User: The target is an HTH arsR-type domain-containing protein from Bacteria candidate phyla.

Target sequence: MMIDMFKALAEENRLKIVELLSKGSLCVCEIEKKVKLPQNLVSHHLGVLKEAGIIENCRCGKNNYYSLNKNGLHNIIKALNKIGGNNEN

Starting binder: MSEALREIVKALQRAMTDPEAIDAALTALSILLGPEEEIEKQLKYLEERAENGNPDEKEVSKLVVNLARGNRKEFFRVRRELKRKMEEVEN

Predicted structure:
Amino acid sequence: MMIDMFKALAEENRLKIVELLSKGSLCVCEIEKKVKLPQNLVSHHLGVLKEAGIIENCRCGKNNYYSLNKNGLHNIIKALNKIGGNNEN
Amino acid sequence: MSEALREIVKALQRAMTDPEAIDAALTALSILLGPEEEIEKQLKYLEERAENGNPDEKEVSKLVVNLARGNRKEFFRVRRELKRKMEEVEN
């Protein structure tokens, strides 16, 4: 399940979208301008990232805004903490 | 857990809690856990972050780049090790 997130990240344009969203929420048109792809391709990539749990959309007025999924990020952090275990010898 | 993976996990833990380093951390995880076809492009991104990123970005990027560029057999062994550990913690 979490491994599938990193399959979704393994594409140049999707990594660029994640980079942009790490700095804040953006609407589809802003993402489109920044990655310089047609809207239908941007929408496809957003769908793949959303299905994988990496990003989420948030309604703000009439536009959909996208951001990194805080729950998904938290789950990654929890997994790393279990693996890295600071309290183990 | 191998020494290389232990160091990488510590760097990932720091980078995931730094909002400016999250993209480098996720890219590093994608290199370690994702399909092999995209590794080279992702490594080129981390090479840039290793030179130009903040301290948390530089730490995780240098470790992963050095592993991946250094010893290919060790790199793929670390990939398998991390994948197994991630599956174990997911139950």
């Amino acid at each position: 399940m979490m491994i599938d997130m990193f399959k979704a990240l393994a594409e140049e344009n999707r990594l660029k979208i994640v980079e942009l969203l790490s700095k804040g929420s953006l609407c589809v048109c802003e993402i489109e301008k920044k990655v310089k792809l047609p809207q239908n391709l941007v929408s496809h990539h957003l769908g793949v990232l959303k299905e994988a749990g990496i990003i989420e959309n948030c309604r703000c007025g009439k536009n959909n805004y996208y951001s990194l999924n805080k729950n998904g990020l938290h789950n990654i952090i929890k997994a790393l903490n279990k693996i890295g275990g600071n309290n183990e010898n | 857990m191998s020494e290389a993976l232990r160091e990488i996990v510590k760097a990932l833990q720091r980078a995931m809690t730094d909002p400016e380093a999250i993209d480098a951390a996720l890219t590093a995880l994608s290199i370690l856990l994702g399909p092999e076809e995209e590794i080279e492009k992702q490594l080129k991104y981390l090479e840039e972050r290793a030179e130009n990123g903040n301290p948390d970005e530089k730490e995780v990027s240098k470790l992963v780049v050095n592993l991946a560029r250094g010893n290919r057999k060790e790199f793929f062994r670390v990939r398998r090790e991390l994948k197994r550990k991630m599956e174990e913690v997911e139950n």

Expert: All structures and effects on binding described here are computed predictions, not laboratory measurements.

User: What does Tyr45Arg do? This tyrosine, in binder helix 3, only grazes target Glu19.

Expert: It brings a predicted gain, and the mutant becomes the template. Arg45 packs on target Leu15, hydrogen-bonds to its backbone and forms a salt bridge with Glu19, as binder Arg49 now does too. Positive charge probably helps because binder Asp23 lies near that glutamate.

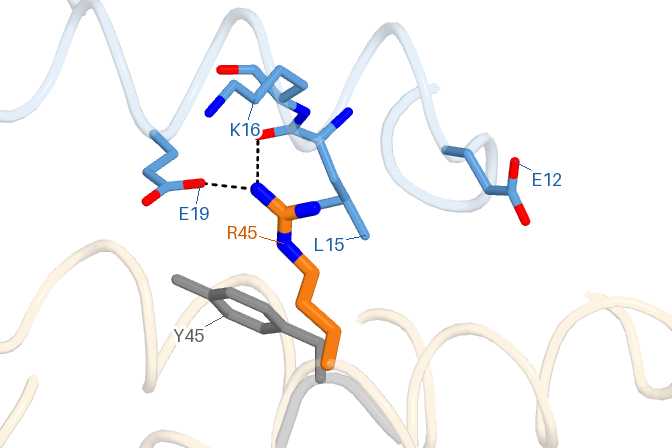
Tyr45Arg near target Leu15 and Glu19, with the old side chain gray, the new one orange and target residues blue. These views use one predicted model apiece and draw its polar contacts as dashes; the discussion ignores those that don't recur across predictions.

User: And Thr17Arg/Asp23Ala/Arg49Tyr? Thr17 brushes target Ile77, Asp23 in helix 2 sits against Glu19, and Arg49 pairs with that glutamate.

Expert: A further gain is predicted, making this the template. Arg17 finds no steady partner, Ala23 packs on target Glu19, and Tyr49 hydrogen-bonds to it. Relief of charge repulsion is a plausible cause, though no edit is isolated.

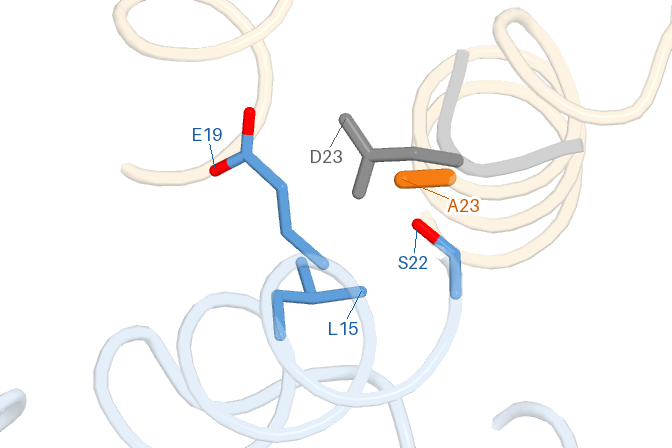
Asp23Ala beside target Leu15, Glu19 and Ser22.

User: What about Gln13Glu/Ser30Trp/Lys85Leu? Gln13 in helix 1 packs on target Leu80 and hydrogen-bonds to Asn81. Ser30 touches Leu9 and Ala10, and Lys85 touches Ile83.

Expert: The predicted loss is large, so the template stays. Glu13 bonds to the backbone of target Asn81, Trp30 trades Leu9 for Phe6, and Leu85 keeps Ile83. Binder Thr27, Leu33 and Pro35 lose contacts, suggesting that tryptophan's bulk shifts helix 2, but the edits share the blame.

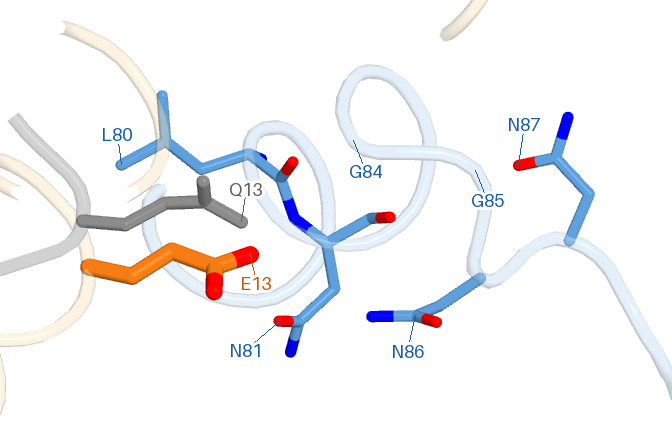
Gln13Glu with target Leu80, Asn81 and Gly84.

User: Does Met1Gln matter? The binder's first residue packs on target Ile83.

Expert: Predicted binding holds steady, and the edit is not kept. Gln1 hardly reaches target Ile83, so this terminal contact seems dispensable.

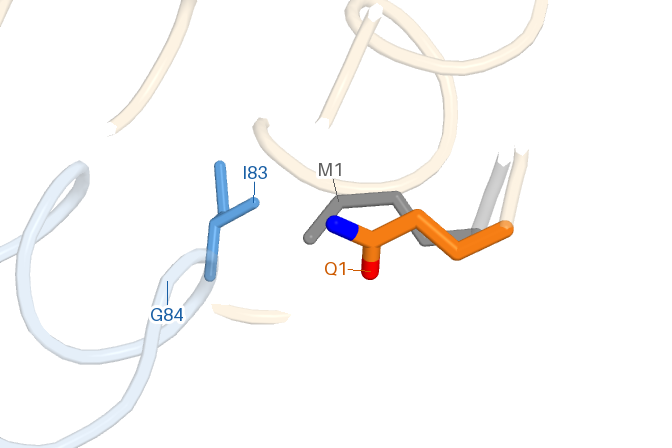
Met1Gln near target Ile83 and Gly84.

User: How does Leu12Glu/Arg17Gln/Ile22Tyr fare? Leu12 rests on target Leu80, Arg17 has no steady partner, and Ile22 in helix 2 meets Leu73.

Expert: It comes out as a predicted loss and is dropped. Glu12 stays on target Leu80, Gln17 remains free, and Tyr22 reaches Leu68 as well as Leu73. Either a charge against leucine or an oversized ring could be responsible.

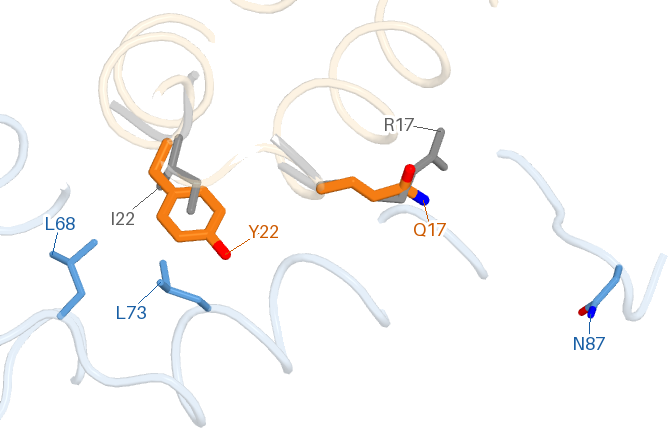
Ile22Tyr and Arg17Gln with target Leu68, Leu73 and Asn87.

User: And Arg17Lys/Arg45Phe/Tyr49Arg? Arg17 is free, Arg45 packs on target Leu15 and Lys16 and pairs with Glu19, and Tyr49 hydrogen-bonds to Glu19.

Expert: The predictions show a loss, leaving the template in place. Lys17 grazes target Glu88, Phe45 merely packs on Glu19, and Arg49 scarcely reaches it. Leaving that carboxylate without its polar partners may contribute.

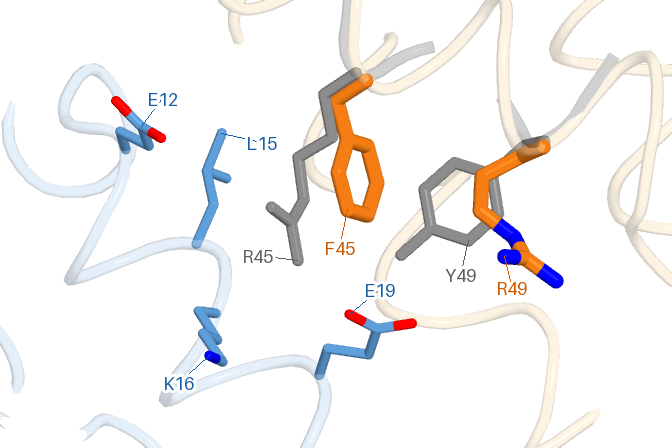
Arg45Phe and Tyr49Arg with target Leu15, Lys16 and Glu19.

User: What of Lys41Arg? This helix 3 lysine has no steady contact in the template.

Expert: No real change is predicted, and the lysine stays. Arg41 only skims target Glu12, probably too loosely to help.

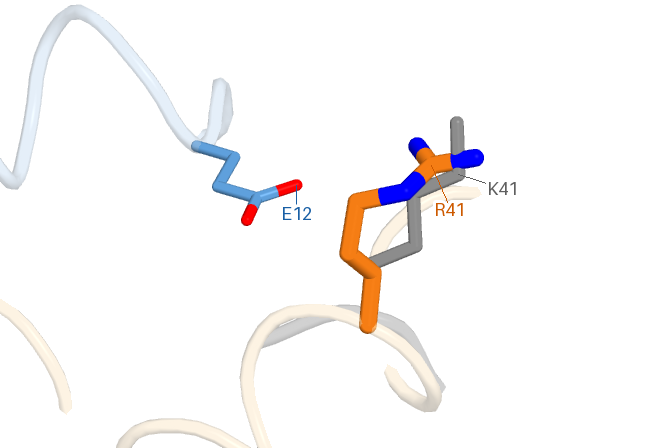
Lys41Arg near target Glu12.

User: What happens with Gln13Asn/Leu82Val/Lys85Phe? Gln13 holds target Leu80 and Asn81, while in binder helix 5 Leu82 grazes target Ile83 and Lys85 packs on it.

Expert: A large predicted loss rules this mutant out. Asn13 gives up the packing and hydrogen bond, Val82 loses touch, and Phe85 stays on target Ile83. Asparagine may be too short, though it is not tested alone.

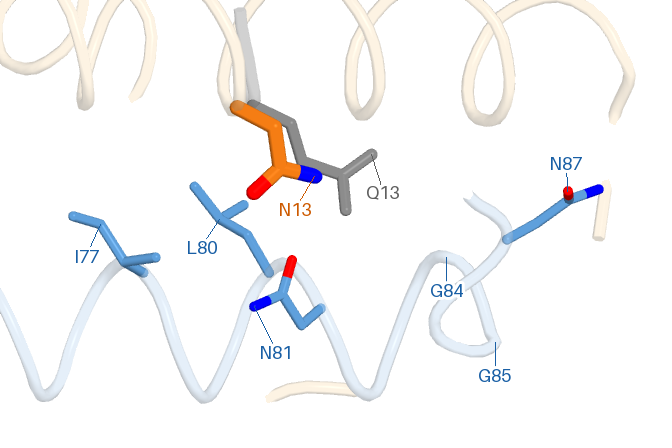
Gln13Asn with target Ile77, Leu80 and Asn81.

User: And Arg45Tyr/Tyr49Arg/Met86Phe? Arg45 and Tyr49 engage target Glu19, and Met86 in helix 5 packs on Met2, Ala79 and Ile83.

Expert: This is a predicted loss and is set aside. Tyr45 hydrogen-bonds to target Glu19, Arg49 disengages, and Phe86 adds Ile3 and Leu80. Binder Ser30 and Gln42 lose packing, so the rigid ring may be displacing the binder, or restoring the starting residues at 45 and 49 may be the cost.

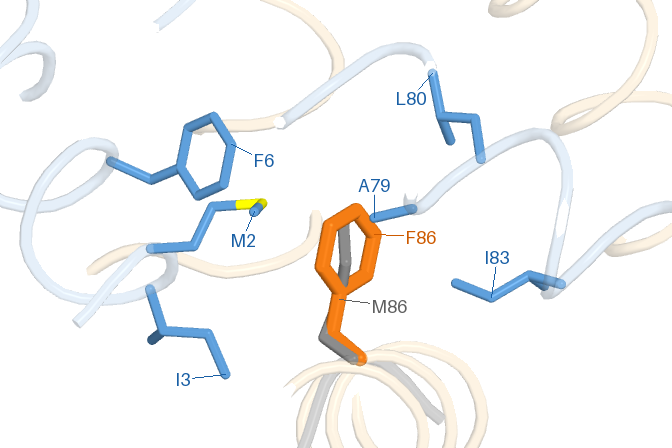
Met86Phe among target Met2, Ile3, Ala79, Leu80 and Ile83.

User: What about Met1Ser, at the binder terminus that touches target Ile83?

Expert: The prediction is essentially unchanged, as is the template. Ser1 makes no steady contact, again suggesting that this position contributes little.

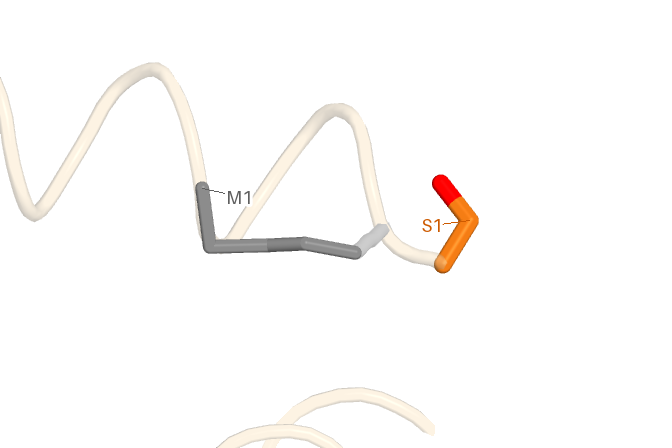
Met1Ser, with the old binder laid onto the new pose and no target residue close enough to draw.

User: How about Ala23Glu/Leu26Gln/Val89Lys? Ala23 touches target Glu19, Leu26 in helix 2 touches Leu9, and Val89 in helix 5 touches Ala79 and Lys82.

Expert: The mutant suffers a large predicted loss and is discarded. No reliable binding arrangement emerges, so its contacts are unknown. In the template's geometry, Glu23 would face target Glu19, Lys89 would face Lys82, and polar Gln26 would meet a leucine, any of which could hurt.

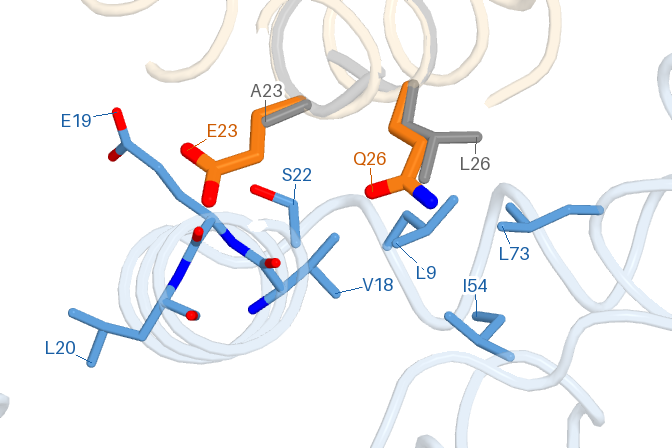
Leu26Gln and Ala23Glu laid onto the earlier design's pose, near target Leu9, Glu19 and Leu73.

User: What does Leu12Ala do to the helix 1 residue lying on target Leu80?

Expert: It is neutral in the predictions and is not adopted. Ala12 barely reaches target Leu80, but binder Leu29 now packs there, perhaps compensating.

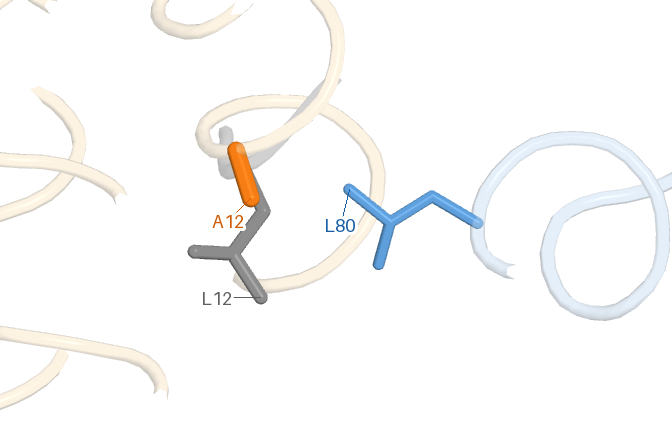
Leu12Ala beside target Leu80.

User: And Ile22Met, where the isoleucine packs on target Leu73?

Expert: That gives a predicted loss, so isoleucine stays. Met22 still touches target Leu73, and binder Leu26 joins it, so the contacts do not explain the result. A compact, branched side chain may simply fit better.

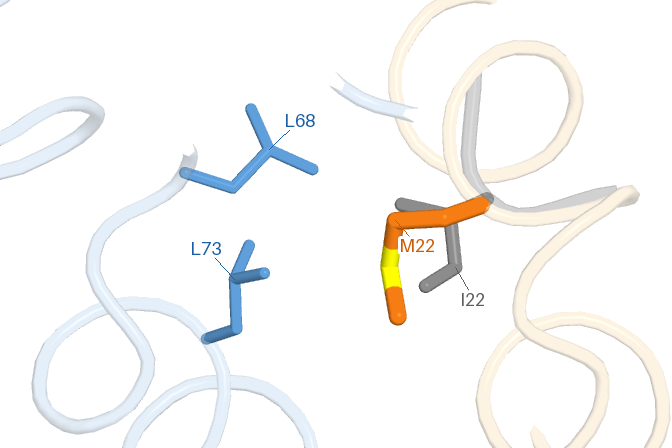
Ile22Met with target Leu68 and Leu73.

User: What about Arg45Lys? The arginine lies on target Leu15 and Lys16 and pairs with Glu19.

Expert: Predicted binding is about level, and the template stands. Lys45 keeps the salt bridge without the packing, which therefore looks optional.

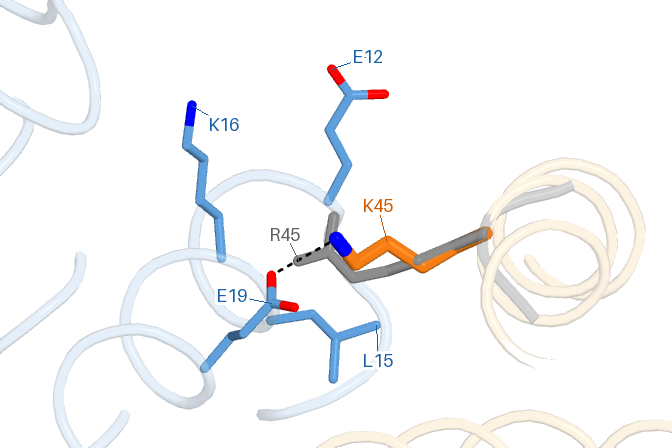
Arg45Lys with target Leu15, Lys16 and Glu19.

User: And Val9Ile/Arg45Ala/Lys83Ala? Val9 in helix 1 grazes target Leu80, Ile83 and Gly84, Arg45 pairs with Glu19, and binder Lys83 grazes target Ile3.

Expert: Neither gain nor loss is predicted, so nothing carries forward. Ile9 packs on target Ile83, Ala83 still grazes Ile3, and both Ala45 and Tyr49 lack bonds to Glu19. Either the new packing compensates, or those bonds matter less with Asp23 gone.

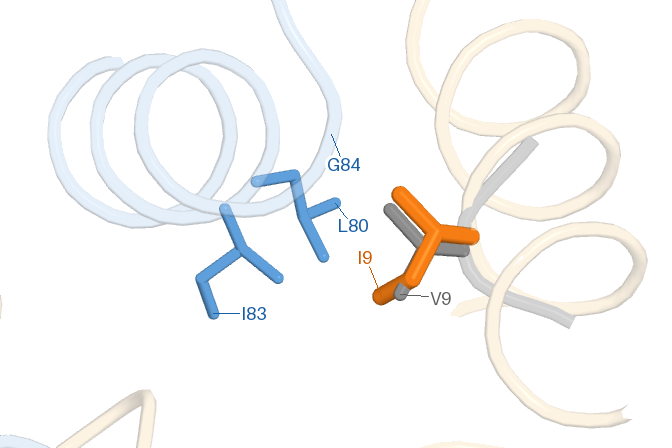
Val9Ile with target Leu80, Ile83 and Gly84.

User: What comes of Leu12Met/Gln13Asp/Glu38Leu? Leu12 and Gln13 pack on target Leu80, Gln13 bonds to Asn81, and Glu38 in helix 3 touches Ala10.

Expert: The result is a large predicted loss, and the template remains. Met12 keeps target Leu80, Asp13 keeps only the Asn81 bond, and Leu38 adds Lys7, while binder Thr27 and Ser30 lose packing. Replacing Gln13 is again a suspect, although never on its own.

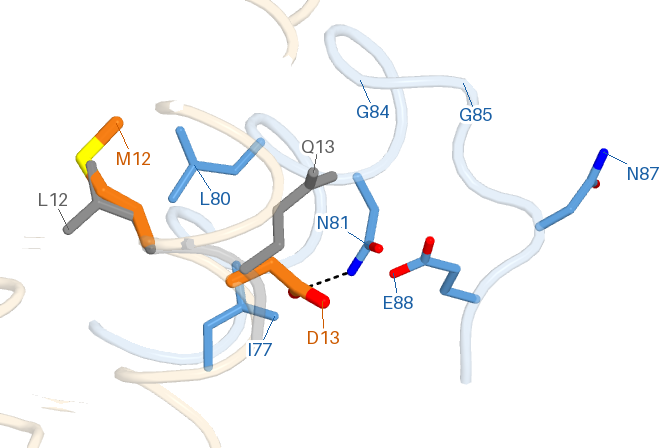
Gln13Asp and Leu12Met with target Ile77, Leu80 and Asn81.

User: And Met16Gly/Ser30Thr/Tyr49Arg? Met16 in helix 1 covers target Leu73, Ile76 and Ile77, Ser30 touches Leu9 and Ala10, and Tyr49 bonds to Glu19.

Expert: Predicted binding takes a large loss, and the mutant is rejected. Thr30 keeps serine's partners and Arg49 forms a salt bridge with target Glu19, but Gly16 only grazes Ile77. Glycine is the likeliest culprit, since it uncovers a hydrophobic patch and tends to destabilize helices.

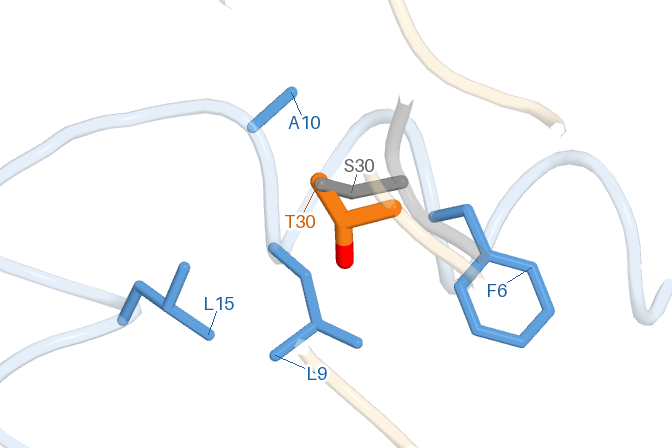
Ser30Thr with target Phe6, Leu9, Ala10 and Leu15.

User: What does Glu90Gln do? This helix 5 glutamate packs on target Met1 and Met2 and hydrogen-bonds to the Met2 backbone.

Expert: It makes little predicted difference and is not retained. Gln90 keeps only the packing on target Met2, so the charge and hydrogen bond seem unimportant.

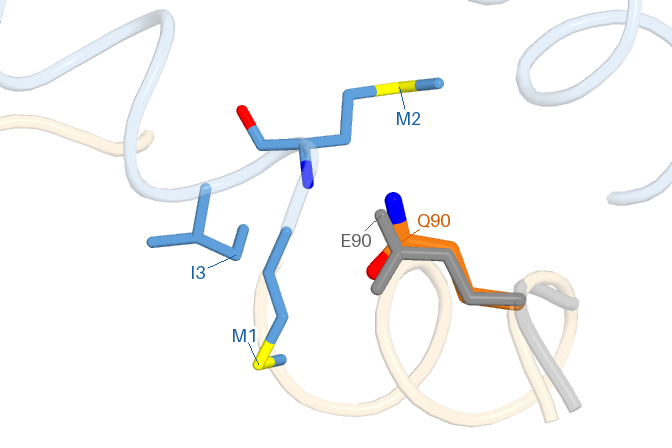
Glu90Gln near target Met1, Met2 and Ile3.

User: And Pro19Arg/Glu38Gln/Lys85Ala? Pro19 in helix 2 brushes target Ser22, Glu38 touches Ala10, and Lys85 touches Ile83.

Expert: Predicted binding stays much the same, and the template is kept. Arg19 hydrogen-bonds to the backbone of target Ser22, while Gln38 and Ala85 preserve the old packing. These positions appear tolerant.

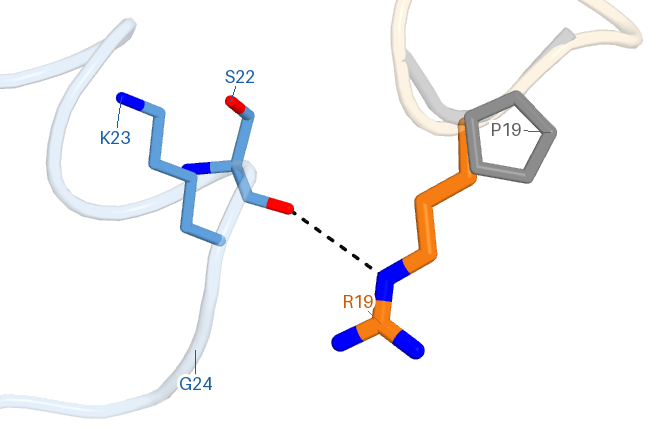
Pro19Arg near target Ser22, Lys23 and Gly24.

User: Which design is best overall, and what does this target want?

Expert: The best carries Thr17Arg/Asp23Ala/Tyr45Arg/Arg49Tyr, a large predicted gain over the start, with a confidently modelled interface.

Final binder: MSEALREIVKALQRAMRDPEAIAAALTALSILLGPEEEIEKQLKRLEEYAENGNPDEKEVSKLVVNLARGNRKEFFRVRRELKRKMEEVEN

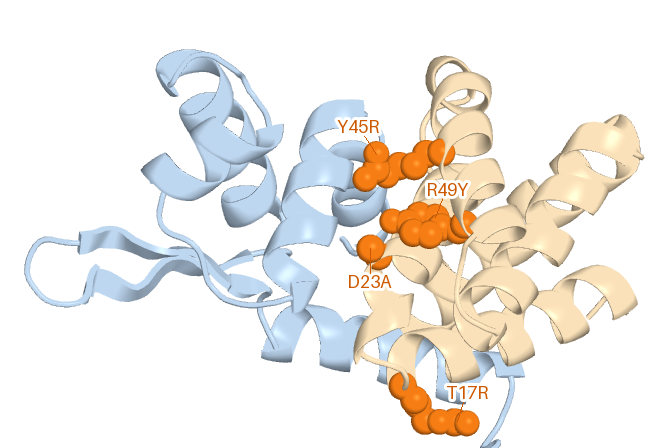
The final complex, with the target pale blue, the binder pale orange and side chains that differ from the start as orange spheres.

The predictions favor hydrophobic cover for the target's helices: binder Met16 and Ile22 around target Leu73, Leu26 on Leu9, Leu29 and Leu33 on Phe6, and Met86 and Val89 around Ala79. They also favor a small residue at binder position 30 and Gln13 against target Leu80 and Asn81. Near target Glu19, they prefer alanine at 23, arginine or lysine at 45 and tyrosine at 49, though the salt bridge is not indispensable. Binder positions 1, 41 and 90 are forgiving, and 12 accepts alanine.

They disfavor acids facing target Glu19, glycine at binder position 16, and replacing Gln13, Ile22 or Leu26. Of these, only Ile22 is changed in isolation, so the other warnings are inferences from combined edits.